# Fitting a nanobody to a flavodoxin-like protein

A tryptophan on one of the target's helices meets all three binding loops of our starting nanobody. Around it lie methionines and tyrosines, mixed with charged side chains. The target is a flavodoxin-like domain-containing protein from Eubacteriales.

Target sequence: MDYMVVYSSKTGNTKKIATEIFSALPGMSKDMQSMEEYRGKDAEIFFIGFWVNRGTCDISVIDMLSELHGKKVALFGTCGMGREAAYFRSIEQKVNVWIPDDCEYLGTFLCQGKMPMQVRENYEIPMEDPERELWRKKMLRNFDEGLFHPNEEDLRQARMFVEQVLKKC

Starting nanobody: QLQLVETGGGLVKPGGSLRLSCVVSGFTYDADLQAWVRQAPGKELEWVSSIVPVLDFIYYEDSVKGRFTISTDNAKNTLYLQMSSLKPEDTAVYYCARVDVYDPSRVYWGQGTQVTVSS

A model of the two together, with the target as the first chain:
Amino acid sequence: MDYMVVYSSKTGNTKKIATEIFSALPGMSKDMQSMEEYRGKDAEIFFIGFWVNRGTCDISVIDMLSELHGKKVALFGTCGMGREAAYFRSIEQKVNVWIPDDCEYLGTFLCQGKMPMQVRENYEIPMEDPERELWRKKMLRNFDEGLFHPNEEDLRQARMFVEQVLKKC
Amino acid sequence: QLQLVETGGGLVKPGGSLRLSCVVSGFTYDADLQAWVRQAPGKELEWVSSIVPVLDFIYYEDSVKGRFTISTDNAKNTLYLQMSSLKPEDTAVYYCARVDVYDPSRVYWGQGTQVTVSS
């Protein structure tokens, strides 16, 4: 099989990107599974998706990566907190170290996703200290900006990522 | 357990400089608010400066703008405060503080380090 897309998703953000990547992959020699369904189905190129939880991926992604042998691997993910390039590079570095040395790392695509509203609710009460109030307002803007992500531009960028990965093959 | 340990305090003459460090150990989030908070004798806590690098947020209290610089080193899990042009009014215990980005009512504190600016 040419392509395998495997994703870990809690709120549907990462599944949305996984679906777009799967659709953009050429030919019929491809499959897409959630991390919970995946049982070792083999392929030449793996697209492995994660949602960013507390600055990294969940352990099931690390476990899967460490079991791969001699494969080509591309990573993708969604993050509810920020969309700054430095933060996304930090996340990429924390995850890509788990790709085995005998695998070829083909890159990472990250985009913003919707945060759980329960986290936003913790910021709804104004803070007395002016410094913390400015920070609170910045955090609320970040949460509200993420409400519509992943959006159509994110999906377009996911398709461009597939093209970039395939050019390396 | 999250622990914050301040170093770099001491006695310095007016116009002098000090660099405070706060080494953080335990689990942290890249988007936490990292801050320096001081308490002068007989005064309430004052939030001096804060930073969230991944969200491009830096704040300075008006009395320290242009004299103090906050920075981080992620590789060393260390928060810094470079203090210059120190005044007697800057005399305080300086605490490192970290505010949980997911629950901003949760604040973690260091033990504090004494800064004394005197002739």
């Amino acid at each position: 099989m040419d392509y395998m897309v495997v994703y870990s998703s809690k709120t549907g953000n990462t599944k949305k990107i996984a679906t777009e990547i799967f659709s953009a992959l050429p030919g019929m020699s491809k499959d897409m599974q959630s991390m919970e369904e995946y049982r070792g189905k083999d392929a030449e190129i793996f697209f492995i998706g994660f949602w960013v939880n507390r600055g990294t991926c969940d352990i099931s992604v690390i476990d899967m990566l460490s079991e791969l042998h001699g494969k080509k691997v591309a990573l993708f993910g969604t993050c509810g907190m920020g969309r700054e390039a430095a933060y996304f590079r930090s996340i990429e570095q924390k995850v890509n170290v788990w790709i085995p040395d005998d695998c070829e790392y083909l890159g990472t695509f990250l985009c913003q996703g919707k945060m759980p509203m329960q986290v936003r609710e913790n910021y709804e009460i104004p803070m007395e200290d002016p410094e913390r109030e400015l920070w609170r307002k910045k955090m609320l803007r970040n949460f509200d900006e993420g409400l519509f992500h992943p959006n159509e531009e994110d999906l377009r960028q996911a398709r461009m990522f597939v093209e970039q990965v395939l050019k390396k093959c | 357990q999250l622990q914050l340990v301040e170093t770099g305090g001491g006695l310095v003459k007016p116009g002098g400089s000090l660099r405070l460090s706060c080494v953080v150990s335990g689990f942290t989030y890249d988007a936490d608010l990292q801050a320096w908070v001081r308490q002068a004798p007989g005064k309430e806590l004052e939030w001096v400066s804060s930073i969230v690098p991944v969200l491009d947020f830096i704040y300075y209290e008006d009395s320290v703008k242009g004299r103090f610089t906050i920075s981080t080193d992620n590789a060393k899990n260390t928060l810094y405060l470079q203090m210059s042009s120190l005044k007697p009014e800057d005399t305080a215990v300086y605490y490192c503080a970290r505010v949980d980005v997911y629950d901003p009512s949760r604040v973690y504190w260091g033990q504090g380090t004494q800064v004394t600016v005197s002739s």

That tryptophan is the target's W135, and the loops are the binder's CDR1, CDR2 and CDR3. Numbering runs sequentially along each chain and follows no antibody scheme. Every structure and every shift in binding here comes from computation, with no measurement to confirm it. Each step mutates the current lead, which at first is the starting nanobody.

## CDR3 and the target's methionines

What happens when the binder takes F27W and V101S together? F27, in CDR1, has no lasting contact with the target. V101, in CDR3, rests against the target's M81 and M139 and makes a backbone hydrogen bond to Y123.

Predicted affinity is about the same, so neither mutation is kept. W27 only grazes the target's N53, while S101 keeps the backbone bond but leaves both methionines. The binder's A31 gains contacts with W135 and M139, which may offset that loss.

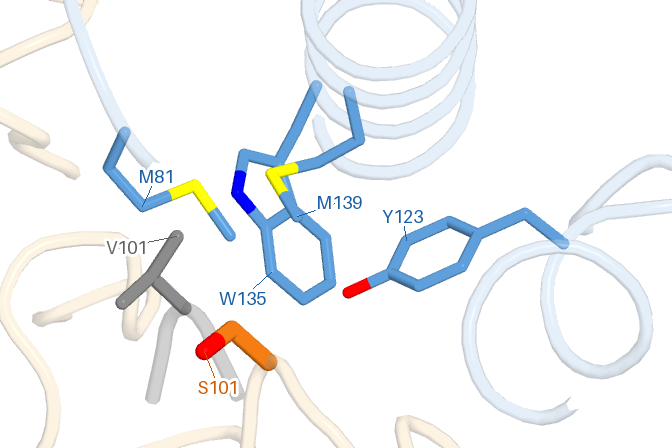
V101S near the target's M81, Y123, W135 and M139, with the old side chain gray, the new one orange and target residues blue. In every panel, a dashed line is a polar contact in that particular model; some don't hold up in repeat predictions, and the text doesn't count them.

What about Y102I, next door? This binder tyrosine lies against the target's R54, M81, M115 and V119, and its backbone bonds to N122.

Predicted affinity falls, and the tyrosine stays. Isoleucine retains the backbone bond but otherwise touches only V119. A short, branched side chain probably cannot span the surface that the ring covers.

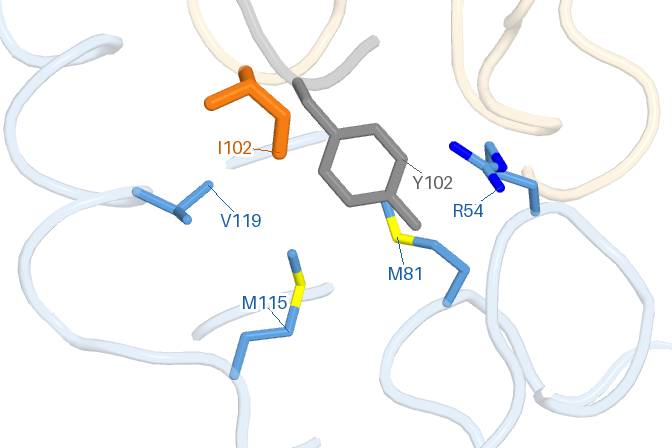
Y102I among the target's R54, M81, M115 and V119.

How does Y102L fare, replacing the same ring amid the same neighbors?

It too is expected to reduce affinity and is set aside. Leucine also holds the backbone bond, but its side chain reaches only M81. Each aliphatic replacement covers a different fragment of the patch, suggesting that reach and shape matter beyond hydrophobicity alone.

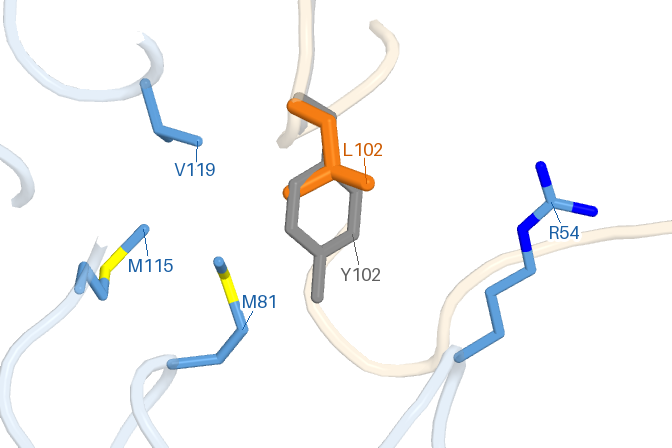
Y102L with the target's R54, M81, M115 and V119 around it.

## CDR2 along the tryptophan's helix, with CDR1 nearby

What would you expect from F27V with Y59Q? The binder's F27 has no steady partner, whereas its Y59, in CDR2, leans on the target's E131 and L134.

Predicted affinity is much lower, and both mutations are dropped. V27 finds no partner either, and Q59 keeps only L134. The binder's framework residue W47 also loses D129 and R132, and its S50 loses a backbone bond to E131. Loosening around position 59 is a plausible cause, though an effect of V27 on the shape of CDR1 cannot be excluded.

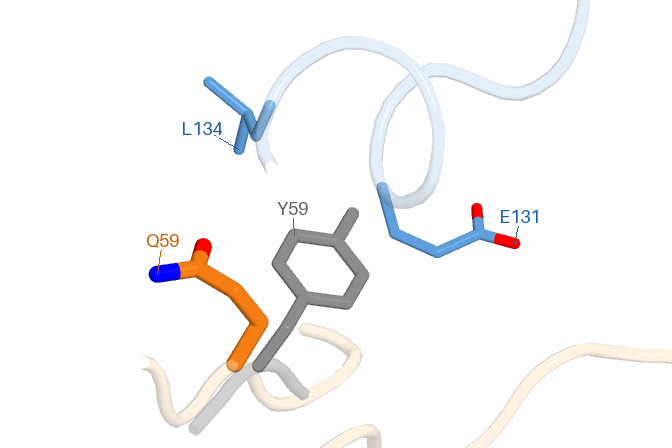
Y59Q beside the target's E131 and L134.

Suppose we combine Y29R in CDR1 with L55I in CDR2: which way does the prediction move? Y29 lies against the target's R54, while L55 touches M139 and bonds through its backbone to K138.

Predicted affinity falls sharply, leaving the current lead unchanged. R29 still meets R54, but now brings positive charge up to positive charge. I55 keeps the backbone bond and shifts its packing from M139 to K138. Repulsion and the lost methionine contact could both contribute, and this step cannot separate them.

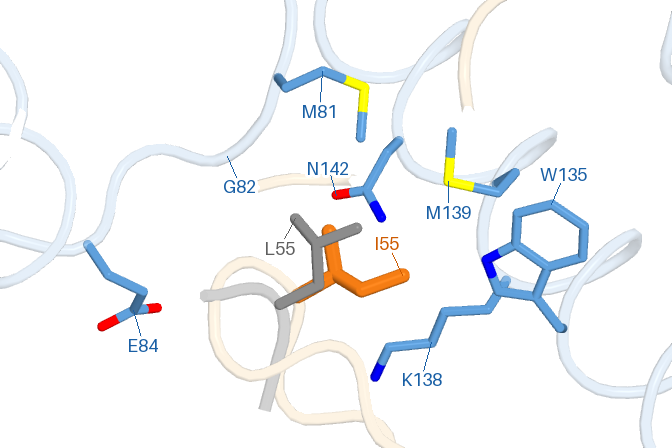
L55I near target residues including W135, K138, M139 and N142.

What does Y59I do on its own, replacing the binder ring that rests on the target's E131 and L134?

Predicted affinity is lower, so Y59 remains. Isoleucine still touches both residues, yet W47 and S50 lose the same contacts as in the step with glutamine. The tyrosine may help seat this whole edge of the nanobody.

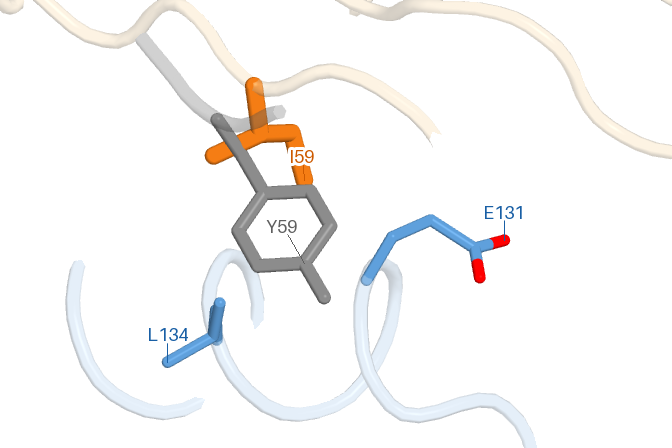
Y59I alongside the target's E131 and L134.

And F57S? This CDR2 phenylalanine lies across the target's L134, W135 and K138.

The mutation is expected to reduce affinity greatly and is discarded. No reliable model of the complex emerges, so we have no new contacts to read. Serine presumably lacks the nonpolar surface needed to cover a leucine, a tryptophan and the hydrocarbon stem of a lysine.

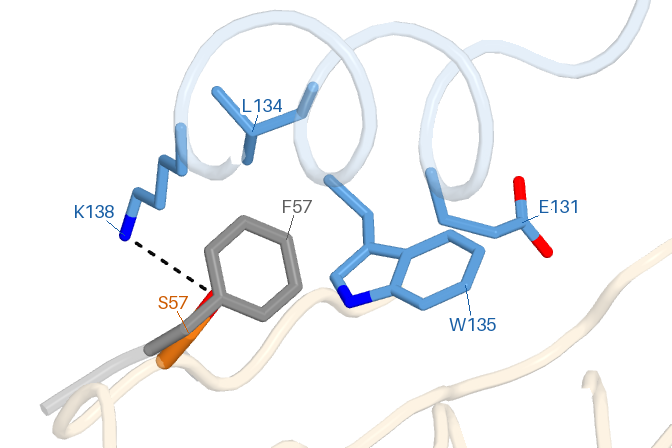
F57S with the target's E131, L134, W135 and K138.

## The CDR3 and CDR1 faces

What follows from reversing a charge in CDR3 with D100K? The aspartate only brushes the target's Y123 and W135.

Predicted affinity falls, and D100 is retained. Lysine brushes the same residues just as lightly, so these contacts do not explain the result.

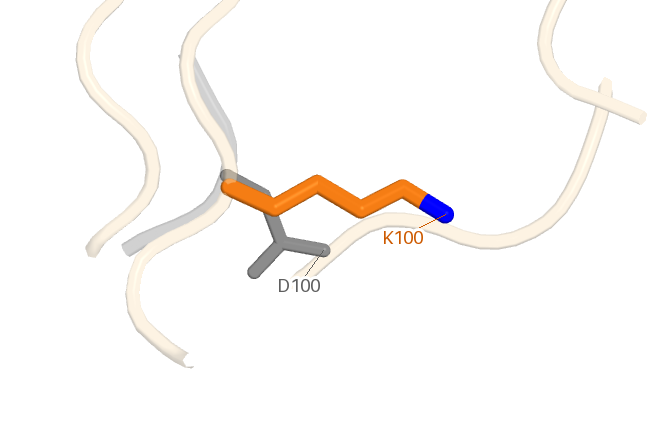
D100K, with no target residue close enough to be drawn.

How about D30P in CDR1? Here the aspartate touches the target's Y87, hydrogen-bonds to S90 and forms a salt bridge with K94.

With proline, predicted affinity is lower, and the current lead stands. Only the Y87 contact survives. Proline's side chain has neither charge nor hydrogen-bonding groups, so the lost polar contacts are a likely cause, perhaps along with its constraint on the backbone.

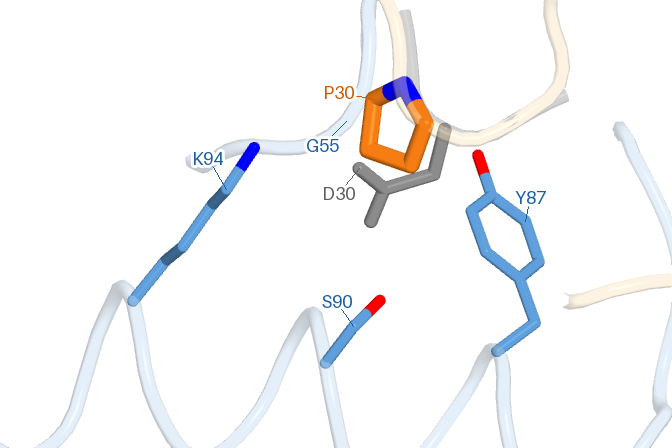
D30P near the target's G55, Y87, S90 and K94.

What if a proline is taken out instead, with P104W? This CDR3 residue sits among the target's N122, Y123, M127 and W135.

Predicted affinity falls steeply, so P104 stays. The mutant cannot be placed on the target with confidence. Tryptophan may be too bulky for this niche, and the loop may also depend on proline's rigidity.

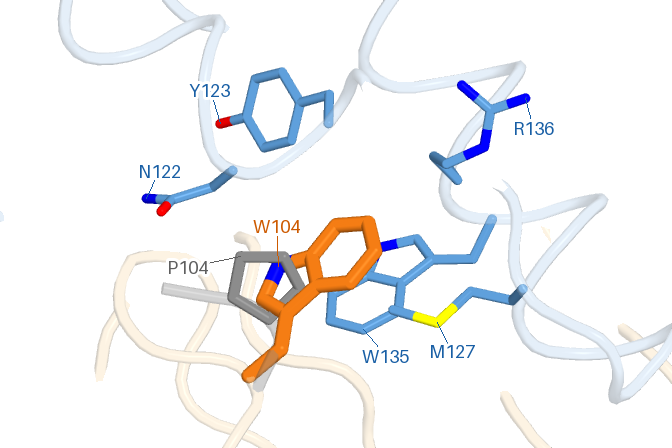
P104W amid the target's N122, Y123, M127, W135 and R136.

What does Y29D bring to CDR1, where the tyrosine rests against the target's R54?

Predicted affinity rises, and this design becomes the current lead. D29 stays against R54, reaches G55, and hydrogen-bonds to both the G55 backbone and Y87. Elsewhere the binder's T28 gains a backbone bond to K94, its A31 meets Y87 and its V54 meets E84, although W47 loses its packing. A small, negative hydrogen-bond acceptor seems to suit this spot beside an arginine. That reading also fits the fall seen when Y29R was paired with L55I.

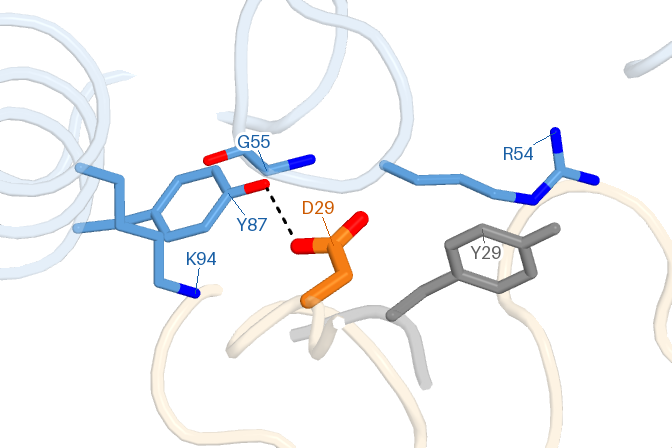
Y29D among the target's R54, G55, Y87 and K94.

With D29 in place, what do V99T and S105R do together in CDR3? V99 touches the target's W135, while S105 has no consistent contact.

Predicted affinity is higher, and both mutations join the current lead. Threonine, similar in shape to valine, stays on W135 and adds a hydrogen bond to the target's R132. The long R105 side chain comes with a hydrogen bond to N122, and the binder's W47 regains D129 and R132. Either new bond could help, so the credit belongs to the pair.

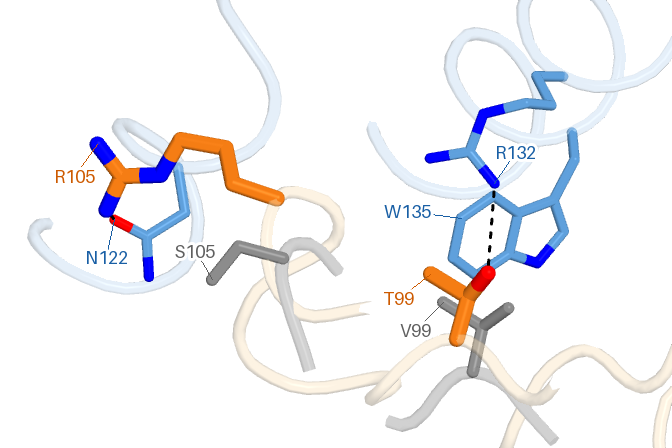
V99T and S105R with the target's N122, R132 and W135.

Where does L33P take us? This CDR1 leucine also lies against the target's W135.

It is expected to enhance affinity and is carried forward. P33 keeps the tryptophan contact, the binder's V52 now joins it there, and D30 settles against the target's Y87 and S90. Since position 33 gains no new partner, proline may act by holding the loop in a shape that serves its neighbors.

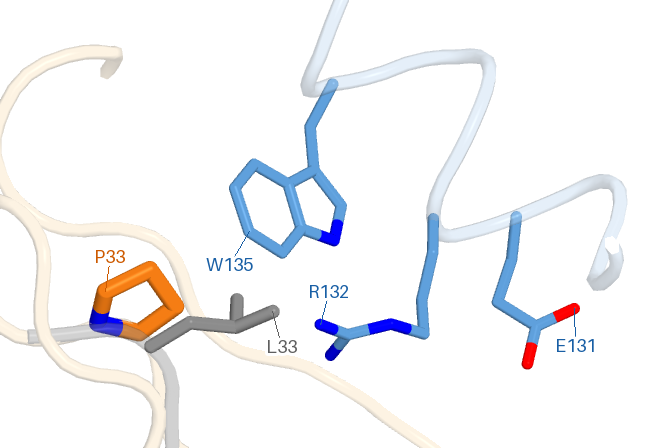
L33P beside the target's E131, R132 and W135.

## Aromatic contacts across the site

What would Y102K do in this setting? In the current lead, the binder's Y102 covers R54, M81, M115 and V119, bonds through its backbone to N122, and also hydrogen-bonds to the backbone of R54.

Predicted affinity is far lower, and the mutation is rejected. Lysine keeps the N122 bond and finds a hydrogen bond to the target's N53, but gives up all the ring's packing. As with isoleucine and leucine, losing the broad aromatic surface is the likely cost, and a positive charge near R54 may add to it.

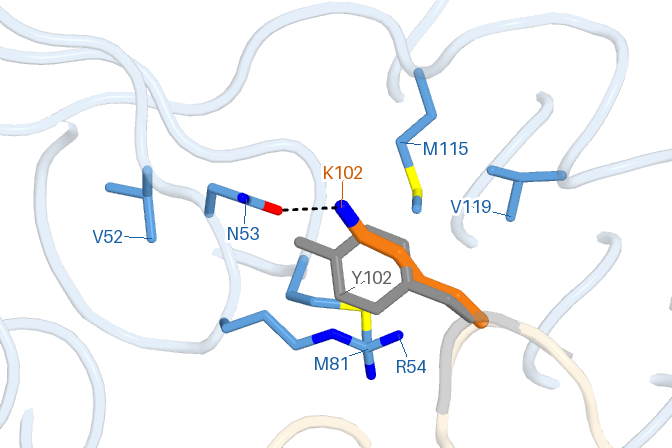
Y102K near target residues including N53, R54, M81, M115 and V119.

What comes of F57Y, which adds a hydroxyl to the CDR2 ring lying on the target's L134, W135 and K138?

Predicted affinity is essentially unchanged, so the current lead keeps F57. Tyrosine holds W135 and K138 but lets go of L134. Set beside F57S, this suggests that the ring does the work and the hydroxyl is merely tolerated.

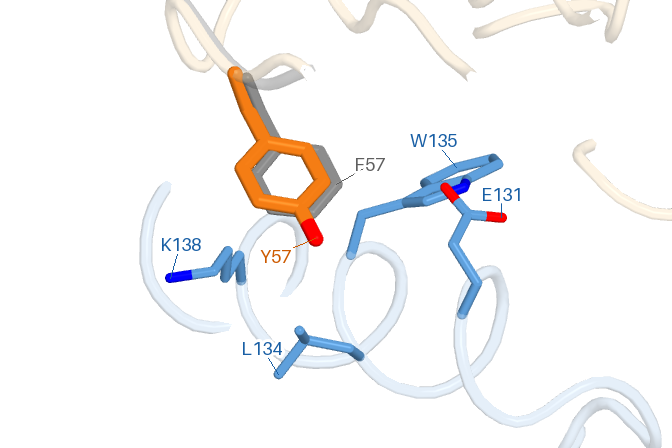
F57Y next to the target's E131, L134, W135 and K138.

How do D30N in CDR1 and P53V in CDR2 combine? D30 rests on the target's Y87 and S90, with a hydrogen bond to S90 and a salt bridge to K94. P53 only skims E84.

Predicted affinity holds about level, and neither mutation is adopted. N30 loses the salt bridge but, unlike proline at this position, keeps the S90 bond. V53 gains packing against the target's A86 and Y87, and the binder's T28 gains a backbone bond to K94. The charge may be dispensable, or these gains may mask its loss.

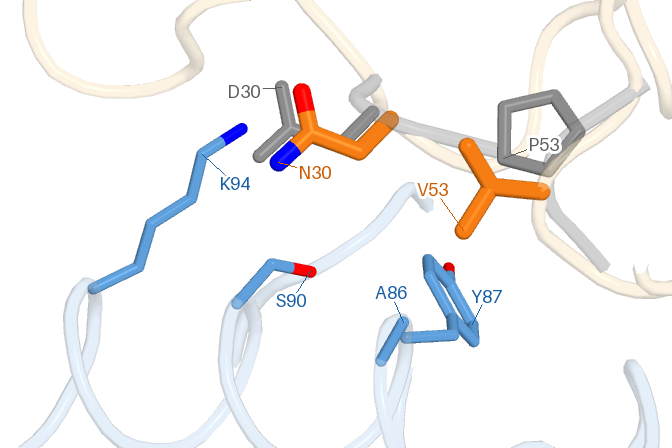
D30N and P53V with the target's A86, Y87, S90 and K94.

## The interface as a whole

The best design overall carries Y29D, L33P, V99T and S105R. Its predicted affinity is far higher than that of the starting nanobody, and its interface is modelled with confidence.

Final sequence: QLQLVETGGGLVKPGGSLRLSCVVSGFTDDADPQAWVRQAPGKELEWVSSIVPVLDFIYYEDSVKGRFTISTDNAKNTLYLQMSSLKPEDTAVYYCARTDVYDPRRVYWGQGTQVTVSS

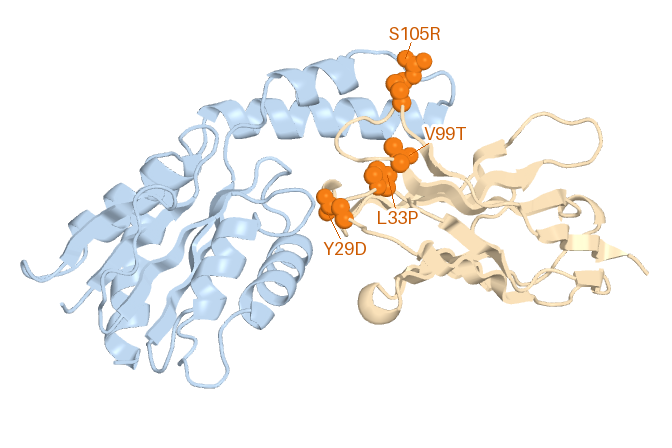
The whole final complex, with the target pale blue, the binder pale orange and the side chains that differ from the start as orange spheres.

So what does this target want from a binder? The predictions favor a close-fitting, largely nonpolar cover over the target's W135, with an aromatic ring at binder position 57 and compact prolines at 33 and 104. Threonine at 99 joins that cover while bonding to R132. It is favored as a pair with arginine at 105, which in the final model rests on the target's I125.

Around this center, the predictions favor tyrosine at binder position 102, spanning the target's R54, M81, M115 and V119, and tyrosine at 59 against E131. In CDR1 they favor small hydrogen-bonding side chains: aspartate at 29 for G55 and Y87, and aspartate, or possibly asparagine, at 30 for S90.

They argue against giving up the binder's rings at 57, 59 or 102, and against proline at 30 or a bulky residue at 104. Lysine at 100 or 102 is also disfavored, as, less certainly, is arginine at 29, facing the target's own R54.